# Mutating a minibinder against ketosteroid isomerase

The target is ketosteroid isomerase from Neoroseomonas.

Target sequence: MTNLPIPDADAATKAEIIDWLERFFACVREVDFKSAYPFWHDDIVIFGTFQELVRSRQAWTDTQWSNVWPRTKDFTLDAANTEVLASGDGSMAVAILPWTSTGFHPDGSEFPRPGRATIVLQKQPDGRWLGVHSHMSLGRGVPQDSHGNRPIKAR

Starting binder: NKEGERIIKEIEKLLKKLYKILGSGDKSSKAFKESKKIIDKLQKLLKQAEKVLGKKDKDVKNNAVLIAAITARYEKEKAES

Modelled complex:
């Protein structure tokens, strides 16, 4: 018996997930928590920066978004190198993608801050995709801390 | 390549505008006509970028995928209106 093929998403699903990713990345670039919040399930399961496992969208925003989005800039999806897998019934998708961003040293000088992500999404009954898991890591040798101070978008 | 950079910057500007229109929830005929005009211009700019920078250029490939994705969103929303 040979292995089943990798369950790559069909073109329509991949397009939906790429659109979802770009819309979320735009919120990150704008430090727009309010607009980003409904992209994610309230009971998400995620690796956080202060705990091994985070089980709350609110806790994730309080720890990760607050400490990263304002301190970096230009969070950019590498859409051409994005892979999307999907379950047979199309109800779940996994996005596997590189991204780039810009970090800041304490003196204000910039450095490249590339990374990668695995994002798991669940299709809701109304057809929306919600993120249910995110795991992001920085590229090799990228400094963990970034010292930007961009304002969080009001309302 | 300054000409290629200019074209990519314009693509990025138009994509941002298109995301704003589609994200607004405005389902009017006027909004869809404006979105279509932007999509047509994006396709023309993408072809120009391909000529100047090549189809294998990182920015060309990335924007081609993004343009295709938001075009699919536009078609789906128009069909549902």
């Amino acid at each position: 018996m040979t292995n089943l093929p990798i369950p790559d998403a069909d073109a329509a699903t991949k397009a939906e997930i790429i659109d979802w990713l770009e819309r979320f990345f735009a919120c990150v670039r704008e430090v727009d928590f309010k607009s980003a919040y409904p992209f994610w399930h309230d009971d998400i399961v995620i690796f956080g920066t202060f705990q091994e496992l985070v089980r709350s969208r609110q806790a994730w925003t309080d720890t990760q978004w607050s400490n990263v989005w304002p301190r970096t800039k230009d969070f950019t999806l590498d859409a051409a190198n994005t892979e999307v897998l999907a379950s047979g019934d199309g109800s779940m998708a996994v996005a596997i993608l590189p991204w780039t961003s810009t970090g800041f040293h304490p003196d204000g000088s910039e450095f490249p801050r590339p990374g990668r992500a695995t994002i798991v999404l669940q299709k809701q009954p109304d057809g929306r995709w919600l993120g249910v898991h995110s795991h992001m890591s920085l590229g090799r040798g990228v400094p963990q801390d970034s010292h930007g101070n961009r304002p969080i978008k009001a309302r | 390549n300054k000409e290629g950079e200019r074209i990519i910057k314009e693509i990025e500007k138009l994509l941002k505008k298109l995301y704003k229109i589609l994200g607004s929830g405005d389902k009017s005929s006027k909004a869809f006509k404006e979105s279509k005009k932007i999509i047509d211009k994006l396709q023309k700019l993408l072809k120009q970028a391909e000529k100047v920078l090549g189809k294998k250029d990182k920015d060309v490939k990335n924007n081609a995928v993004l343009i295709a994705a938001i075009t699919a969103r536009y078609e789906k929303e128009k069909a549902e209106s």

All structures and binding effects described here, however plausible, are computed predictions rather than measurements.

## The contact face of helices 1 and 3

The first variant, Y19A/K61T, is predicted to bind far worse than the starting design, which remains the current lead. Binder Y19, on helix 1, rests against target E22 and R23, while binder K61, on helix 3, only grazes target A80. Alanine removes a ring that can cover the aliphatic parts of those long charged side chains. That is a plausible cause, but the variant has no reliable pose in which to check it.

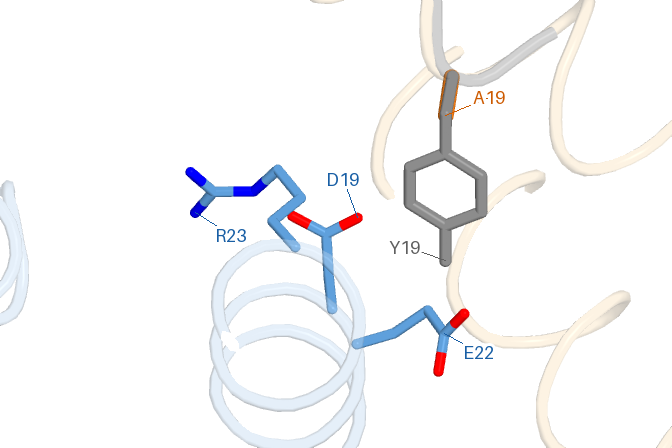
Y19A laid onto the earlier pose, with the old side chain gray, the new one orange and target D19, E22 and R23 blue. These views use one predicted model apiece and draw its polar contacts as dashes; the text counts only contacts that most of the models share.

With A69L/K76N, the modelled interface deteriorates sharply. In the lead, binder A69 sits against target A15 and I18, and binder K76 forms a salt bridge with target E16. Leucine may be too bulky where the two helices meet, and asparagine is too short and uncharged to replace the lysine. The new contacts are uncertain.

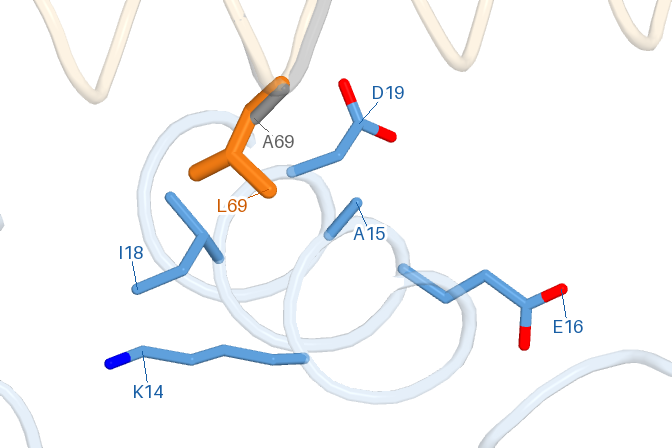
A69L laid onto the earlier pose, near target A15, I18 and D19.

N62F/A69M is expected to reduce affinity. Binder N62 hydrogen-bonds to the backbone of target L77, A79 and A80, a loop whose exposed peptide groups suit a small amide. A phenylalanine side chain cannot make these bonds, and methionine may crowd the space that binder A69 occupies. The variant cannot be placed with confidence.

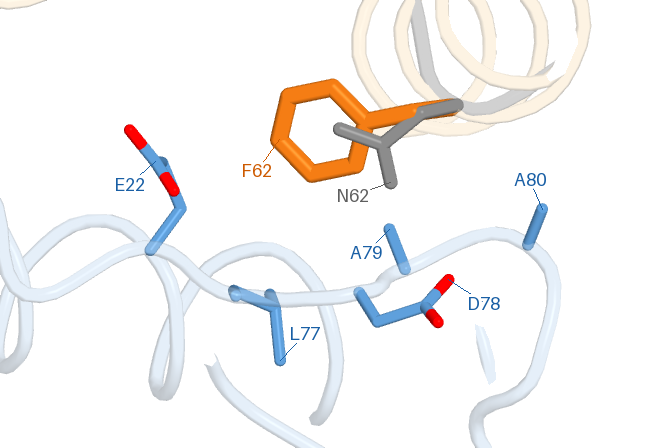
N62F laid onto the earlier pose, beside target E22 and L77 to A80.

The variant L66I/R73Q is predicted to bind worse. In the lead, binder L66 lies against target E22 and A79, and binder R73 both packs and pairs its charge with target D19. The variant adopts a different pose, with I66 against target V45 and H133, and Q73 hydrogen-bonded to target T118 and H135. These contacts at another site apparently do not make up for the original ones.

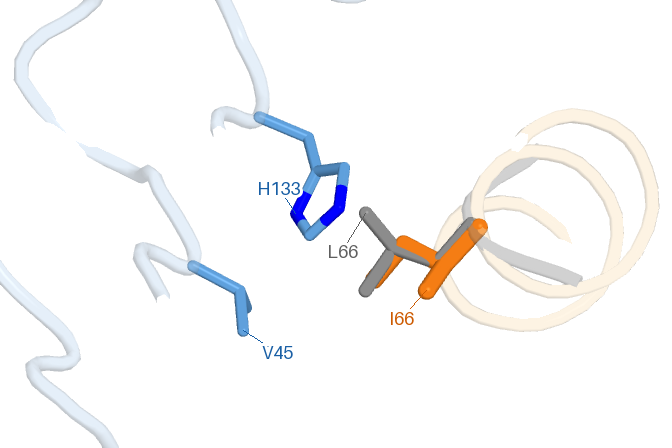
L66I with the old binder laid onto the new pose, near target V45 and H133.

K16Q/I70L is predicted to be strongly deleterious. Binder K16 makes a salt bridge with target E30, and binder I70 just brushes target D19. Glutamine removes the charge, while leucine keeps the hydrophobicity but moves the branch point. Without a dependable pose, the loss cannot be assigned to either.

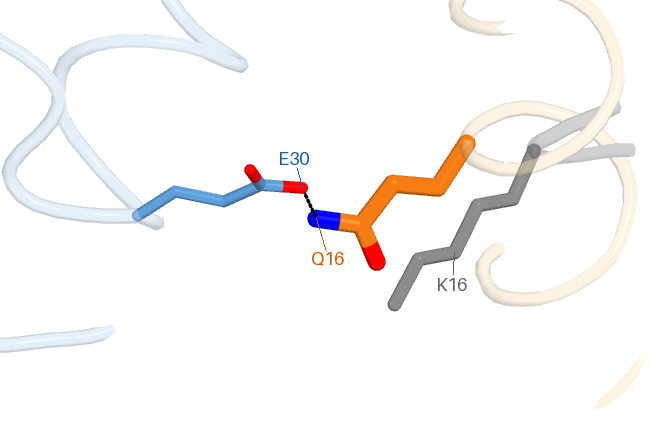
K16Q, shown with target E30.

For Y19R/N62K, the prediction is much worse binding, with no settled placement on the target. The pair removes both the ring over target E22 and R23 and the amide that bonds to the target loop. Positive charges might seem attractive near target E22 and D78, but long, flexible side chains probably reproduce neither geometry.

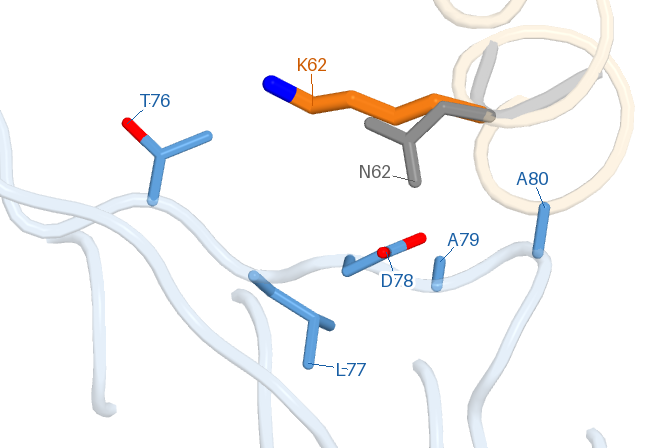
N62K laid onto the earlier pose, beside target T76 to A80.

Y19A/K61V is expected to reduce affinity greatly, and its pose is unresolved. Valine now replaces the binder lysine that skims target A80, with much the same result as threonine. Suspicion falls on the shared loss of tyrosine packing against target E22 and R23, although Y19A is never tested alone.

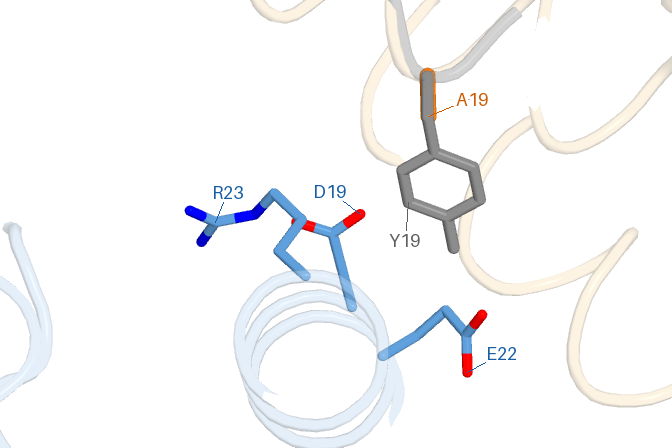
Y19A laid onto the earlier pose, near target D19, E22 and R23.

The modelled interface deteriorates severely with V65I/R73S. Binder V65 nestles among target I18, A79 and A80, a hydrophobic patch where even one extra carbon may fit poorly. Serine also gives up the reach and charge that let binder R73 engage target D19. No trustworthy pose emerges to distinguish these explanations.

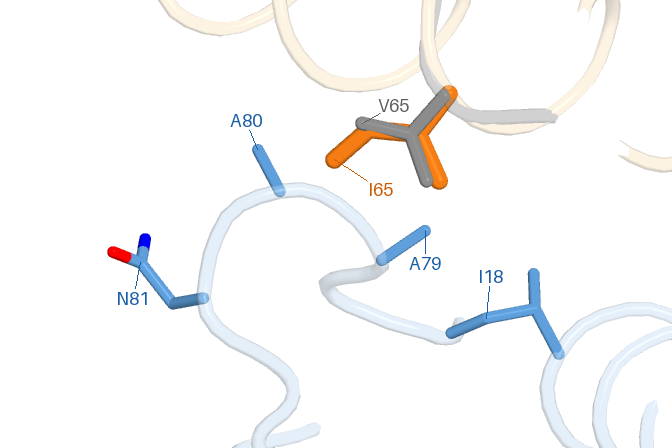
V65I laid onto the earlier pose, among target I18, A79, A80 and N81.

Y19K/K61L is predicted to bind worse, so the starting design is still the current lead. Binder K19 exchanges the tyrosine's packing for a salt bridge with target E22, but comes close to the like charge of target R29. Binder L61 makes only glancing contact with target A80, as the lysine does.

Elsewhere, binder N62 loses its hydrogen bond to target L77 and its packing with target A79, and binder V65 loses its packing with target A80. The new salt bridge seems insufficient to pay for a looser hold on the loop.

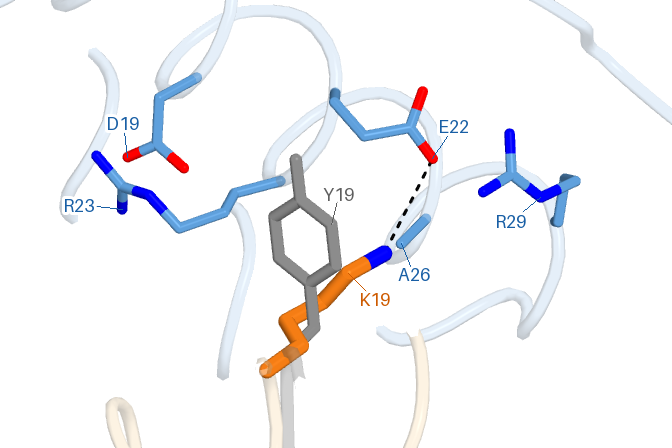
Y19K, with target D19, E22, R23, A26 and R29.

## Outer surfaces and the interface rim

K33S/K56N is predicted to bind better and becomes the current lead. Binder position 33 lies on helix 2 and position 56 in a loop, and neither holds a steady contact with the target before or after mutation. An effect on the binder's own conformation is possible, but the contacts do not explain the gain.

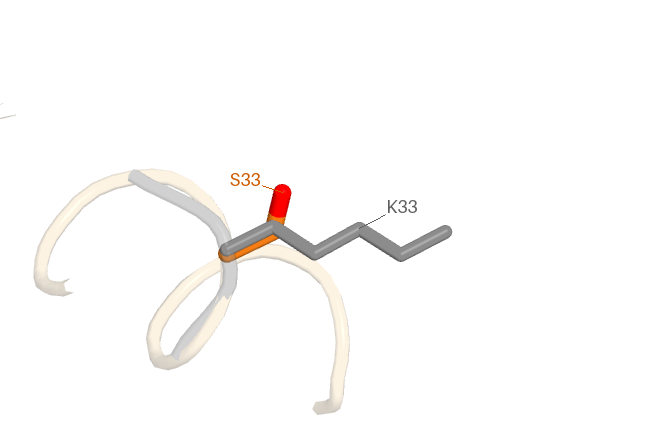
K33S, with no target residue close enough to be drawn.

When G23D/E77L is added, the modelled interface improves, and both mutations are carried forward. Binder G23 on helix 1 has no lasting target contact, whereas D23 lightly touches target R23, perhaps benefiting from the opposite charge. Binder position 77 has no steady contact in either form, though removing a glutamate could ease repulsion from this acidic region of the target.

Neither mutation can take the credit alone. The salt bridge from binder K16 to target E30 disappears, which suggests that it is dispensable here.

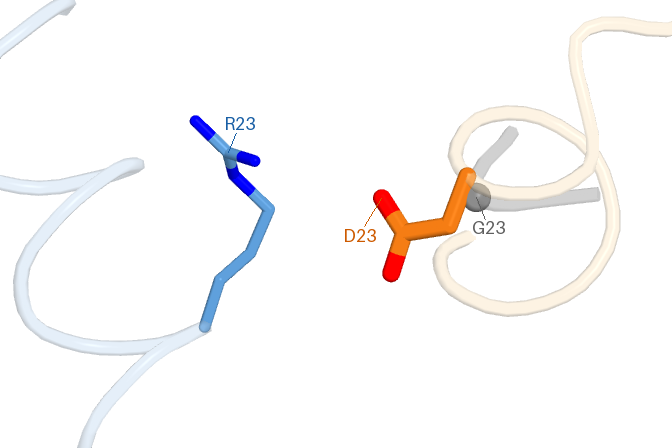
G23D, shown with target R23.

## Helix 3 and its surroundings

L66Y/R73H is predicted to be highly deleterious relative to the new lead. Tyrosine may be too large for the place binder L66 fills against target E22 and A79. Histidine, shorter than arginine and mostly neutral, is unlikely to preserve the salt bridge to target D19. Where this variant would sit is unclear.

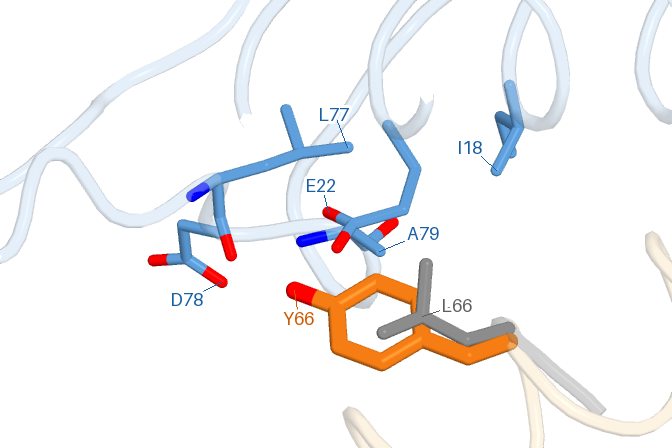
L66Y laid onto the earlier pose, near target I18, E22 and A79.

K37T/L77E is expected to reduce affinity. Neither binder position 37, on helix 2, nor binder position 77 steadily touches the target before or after, yet binder A69 and R73 both lose their packing against target D19. Since L77E undoes an accepted mutation, the result fits an indirect benefit from leucine, but K37T could equally be responsible.

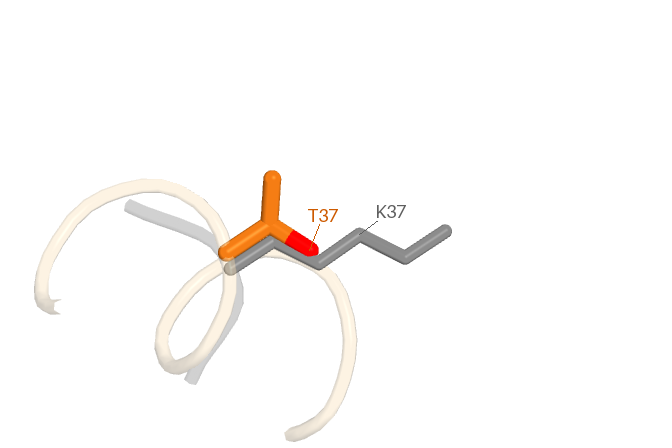
K37T, with no target residue near enough to appear.

With D23E/I70F, binding is predicted to be far worse. Two marginal contacts become substantial: binder E23 packs and forms a salt bridge with target R23, and binder F70 lies against target D19 and E22. However, binder Y19 loses its packing with target E22, and binder R73 now presses against the like-charged target R23. The larger side chains may disturb a better arrangement, so added contacts are not in themselves evidence of progress.

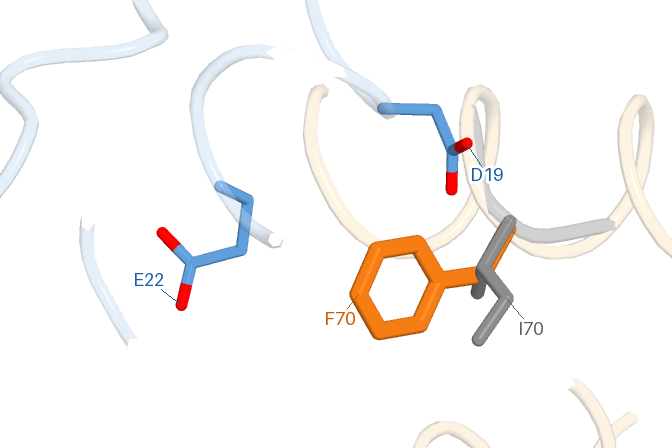
I70F, shown with target D19 and E22.

## The charged patch around target D19 and R23

Y19W/R73F is expected to reduce affinity sharply, and yields no convincing pose. Tryptophan keeps an aromatic side chain at binder position 19, but may not fit over target E22 and R23 as tyrosine does. Phenylalanine cannot replace the salt bridge from binder R73 to target D19, so the tryptophan cannot be judged separately.

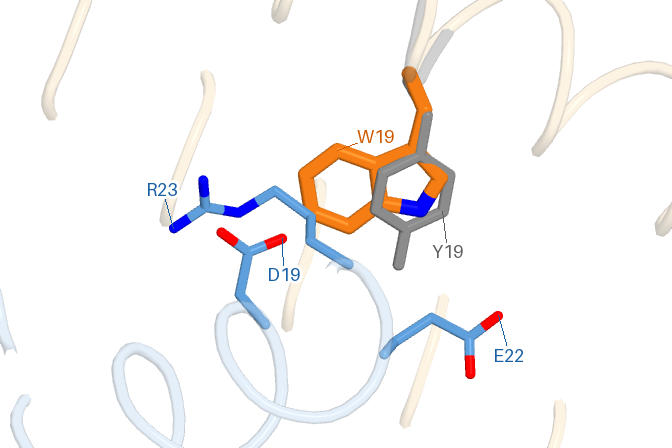
Y19W laid onto the earlier pose, near target D19, E22 and R23.

The modelled interface deteriorates greatly with D23Y/R73D. Tyrosine removes the binder's negative charge beside target R23, and aspartate puts an acid where arginine pairs with target D19. The reversal could relieve repulsion from target R23, but probably costs more by opposing target D19. The variant's placement is too uncertain to confirm this.

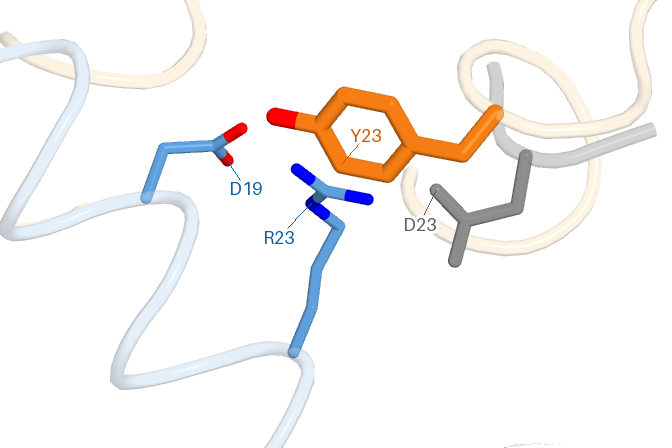
D23Y laid onto the earlier pose, near target D19 and R23.

## The target loop and the adjoining helix

V65F/K76H is predicted to bind much worse. Phenylalanine probably overfills the space binder V65 occupies among target I18, A79 and A80, consistent with the earlier isoleucine variant. Histidine is also a poor substitute for the lysine paired with target E16. The new contacts cannot be read reliably.

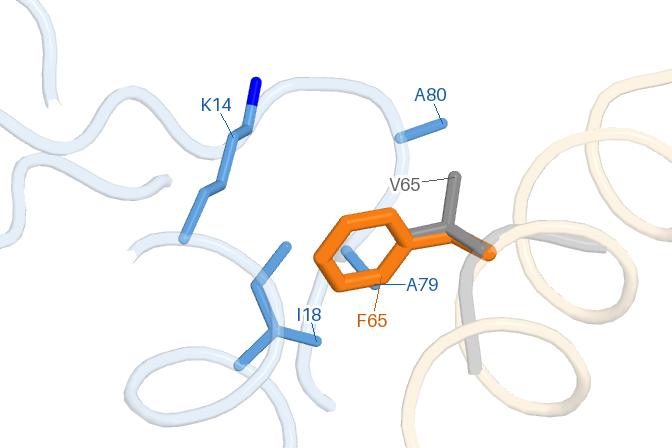
V65F laid onto the earlier pose, among target K14, I18, A79 and A80.

N62F/A72Q is predicted to be strongly deleterious, with no well-defined pose. Binder A72 only skims target A15, and glutamine adds bulk there. Phenylalanine again removes the amide that bonds to the backbone of target L77, A79 and A80. Every variant that replaces binder N62 fares worse, which suggests that these bonds matter, although each carries a second mutation.

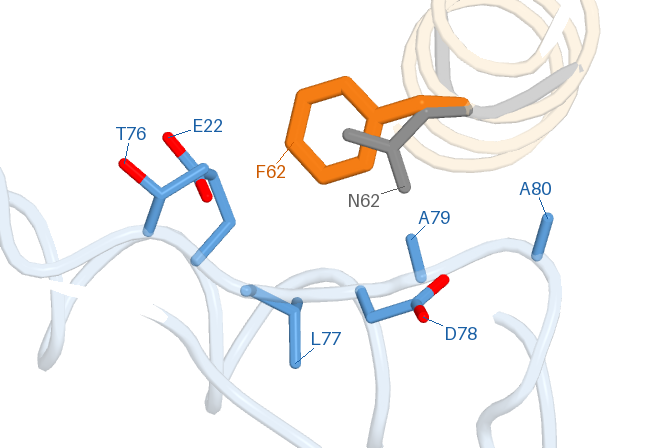
N62F laid onto the earlier pose, beside target E22 and T76 to A80.

## The whole interface

The best design overall carries G23D/K33S/K56N/E77L. It is predicted to bind far better than the starting design, and its interface is modelled with confidence.

Final binder: NKEGERIIKEIEKLLKKLYKILDSGDKSSKAFSESKKIIDKLQKLLKQAEKVLGKNDKDVKNNAVLIAAITARYEKLKAES

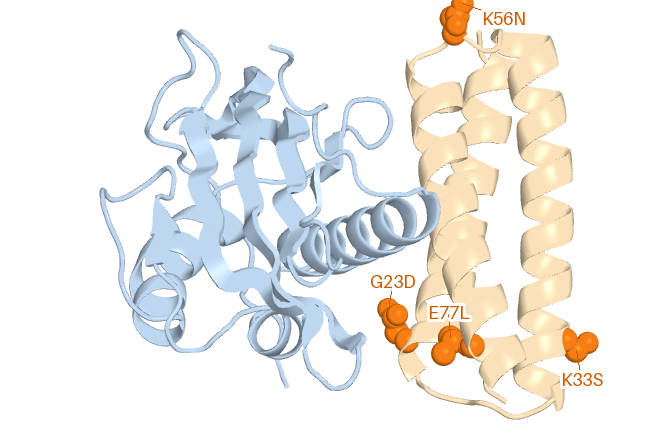
The final complex, with the target pale blue, the binder pale orange and the side chains that differ from the start as orange spheres.

The predictions favor a binder whose helix 3 spans the target's L77 to A80 loop and the helical stretch from A15 to R23. On the binder, that means a small amide at N62 for the loop backbone, compact hydrophobic side chains at V65 and A69 around target I18, and leucine at position 66 against target E22 and A79. Long positive side chains at binder R73 and K76 pair with target D19 and E16, respectively, while binder Y19 covers target E22 and R23 from helix 1. Because the mutations come in pairs, these individual preferences remain inferences.

The predictions disfavor adding bulk to the closely packed face, removing the loop hydrogen bonds, neutralizing or reversing those two positive charges, and trading the tyrosine's packing for a salt bridge. They favor keeping this core intact and exploring the rim and outer surfaces, where all the retained mutations lie.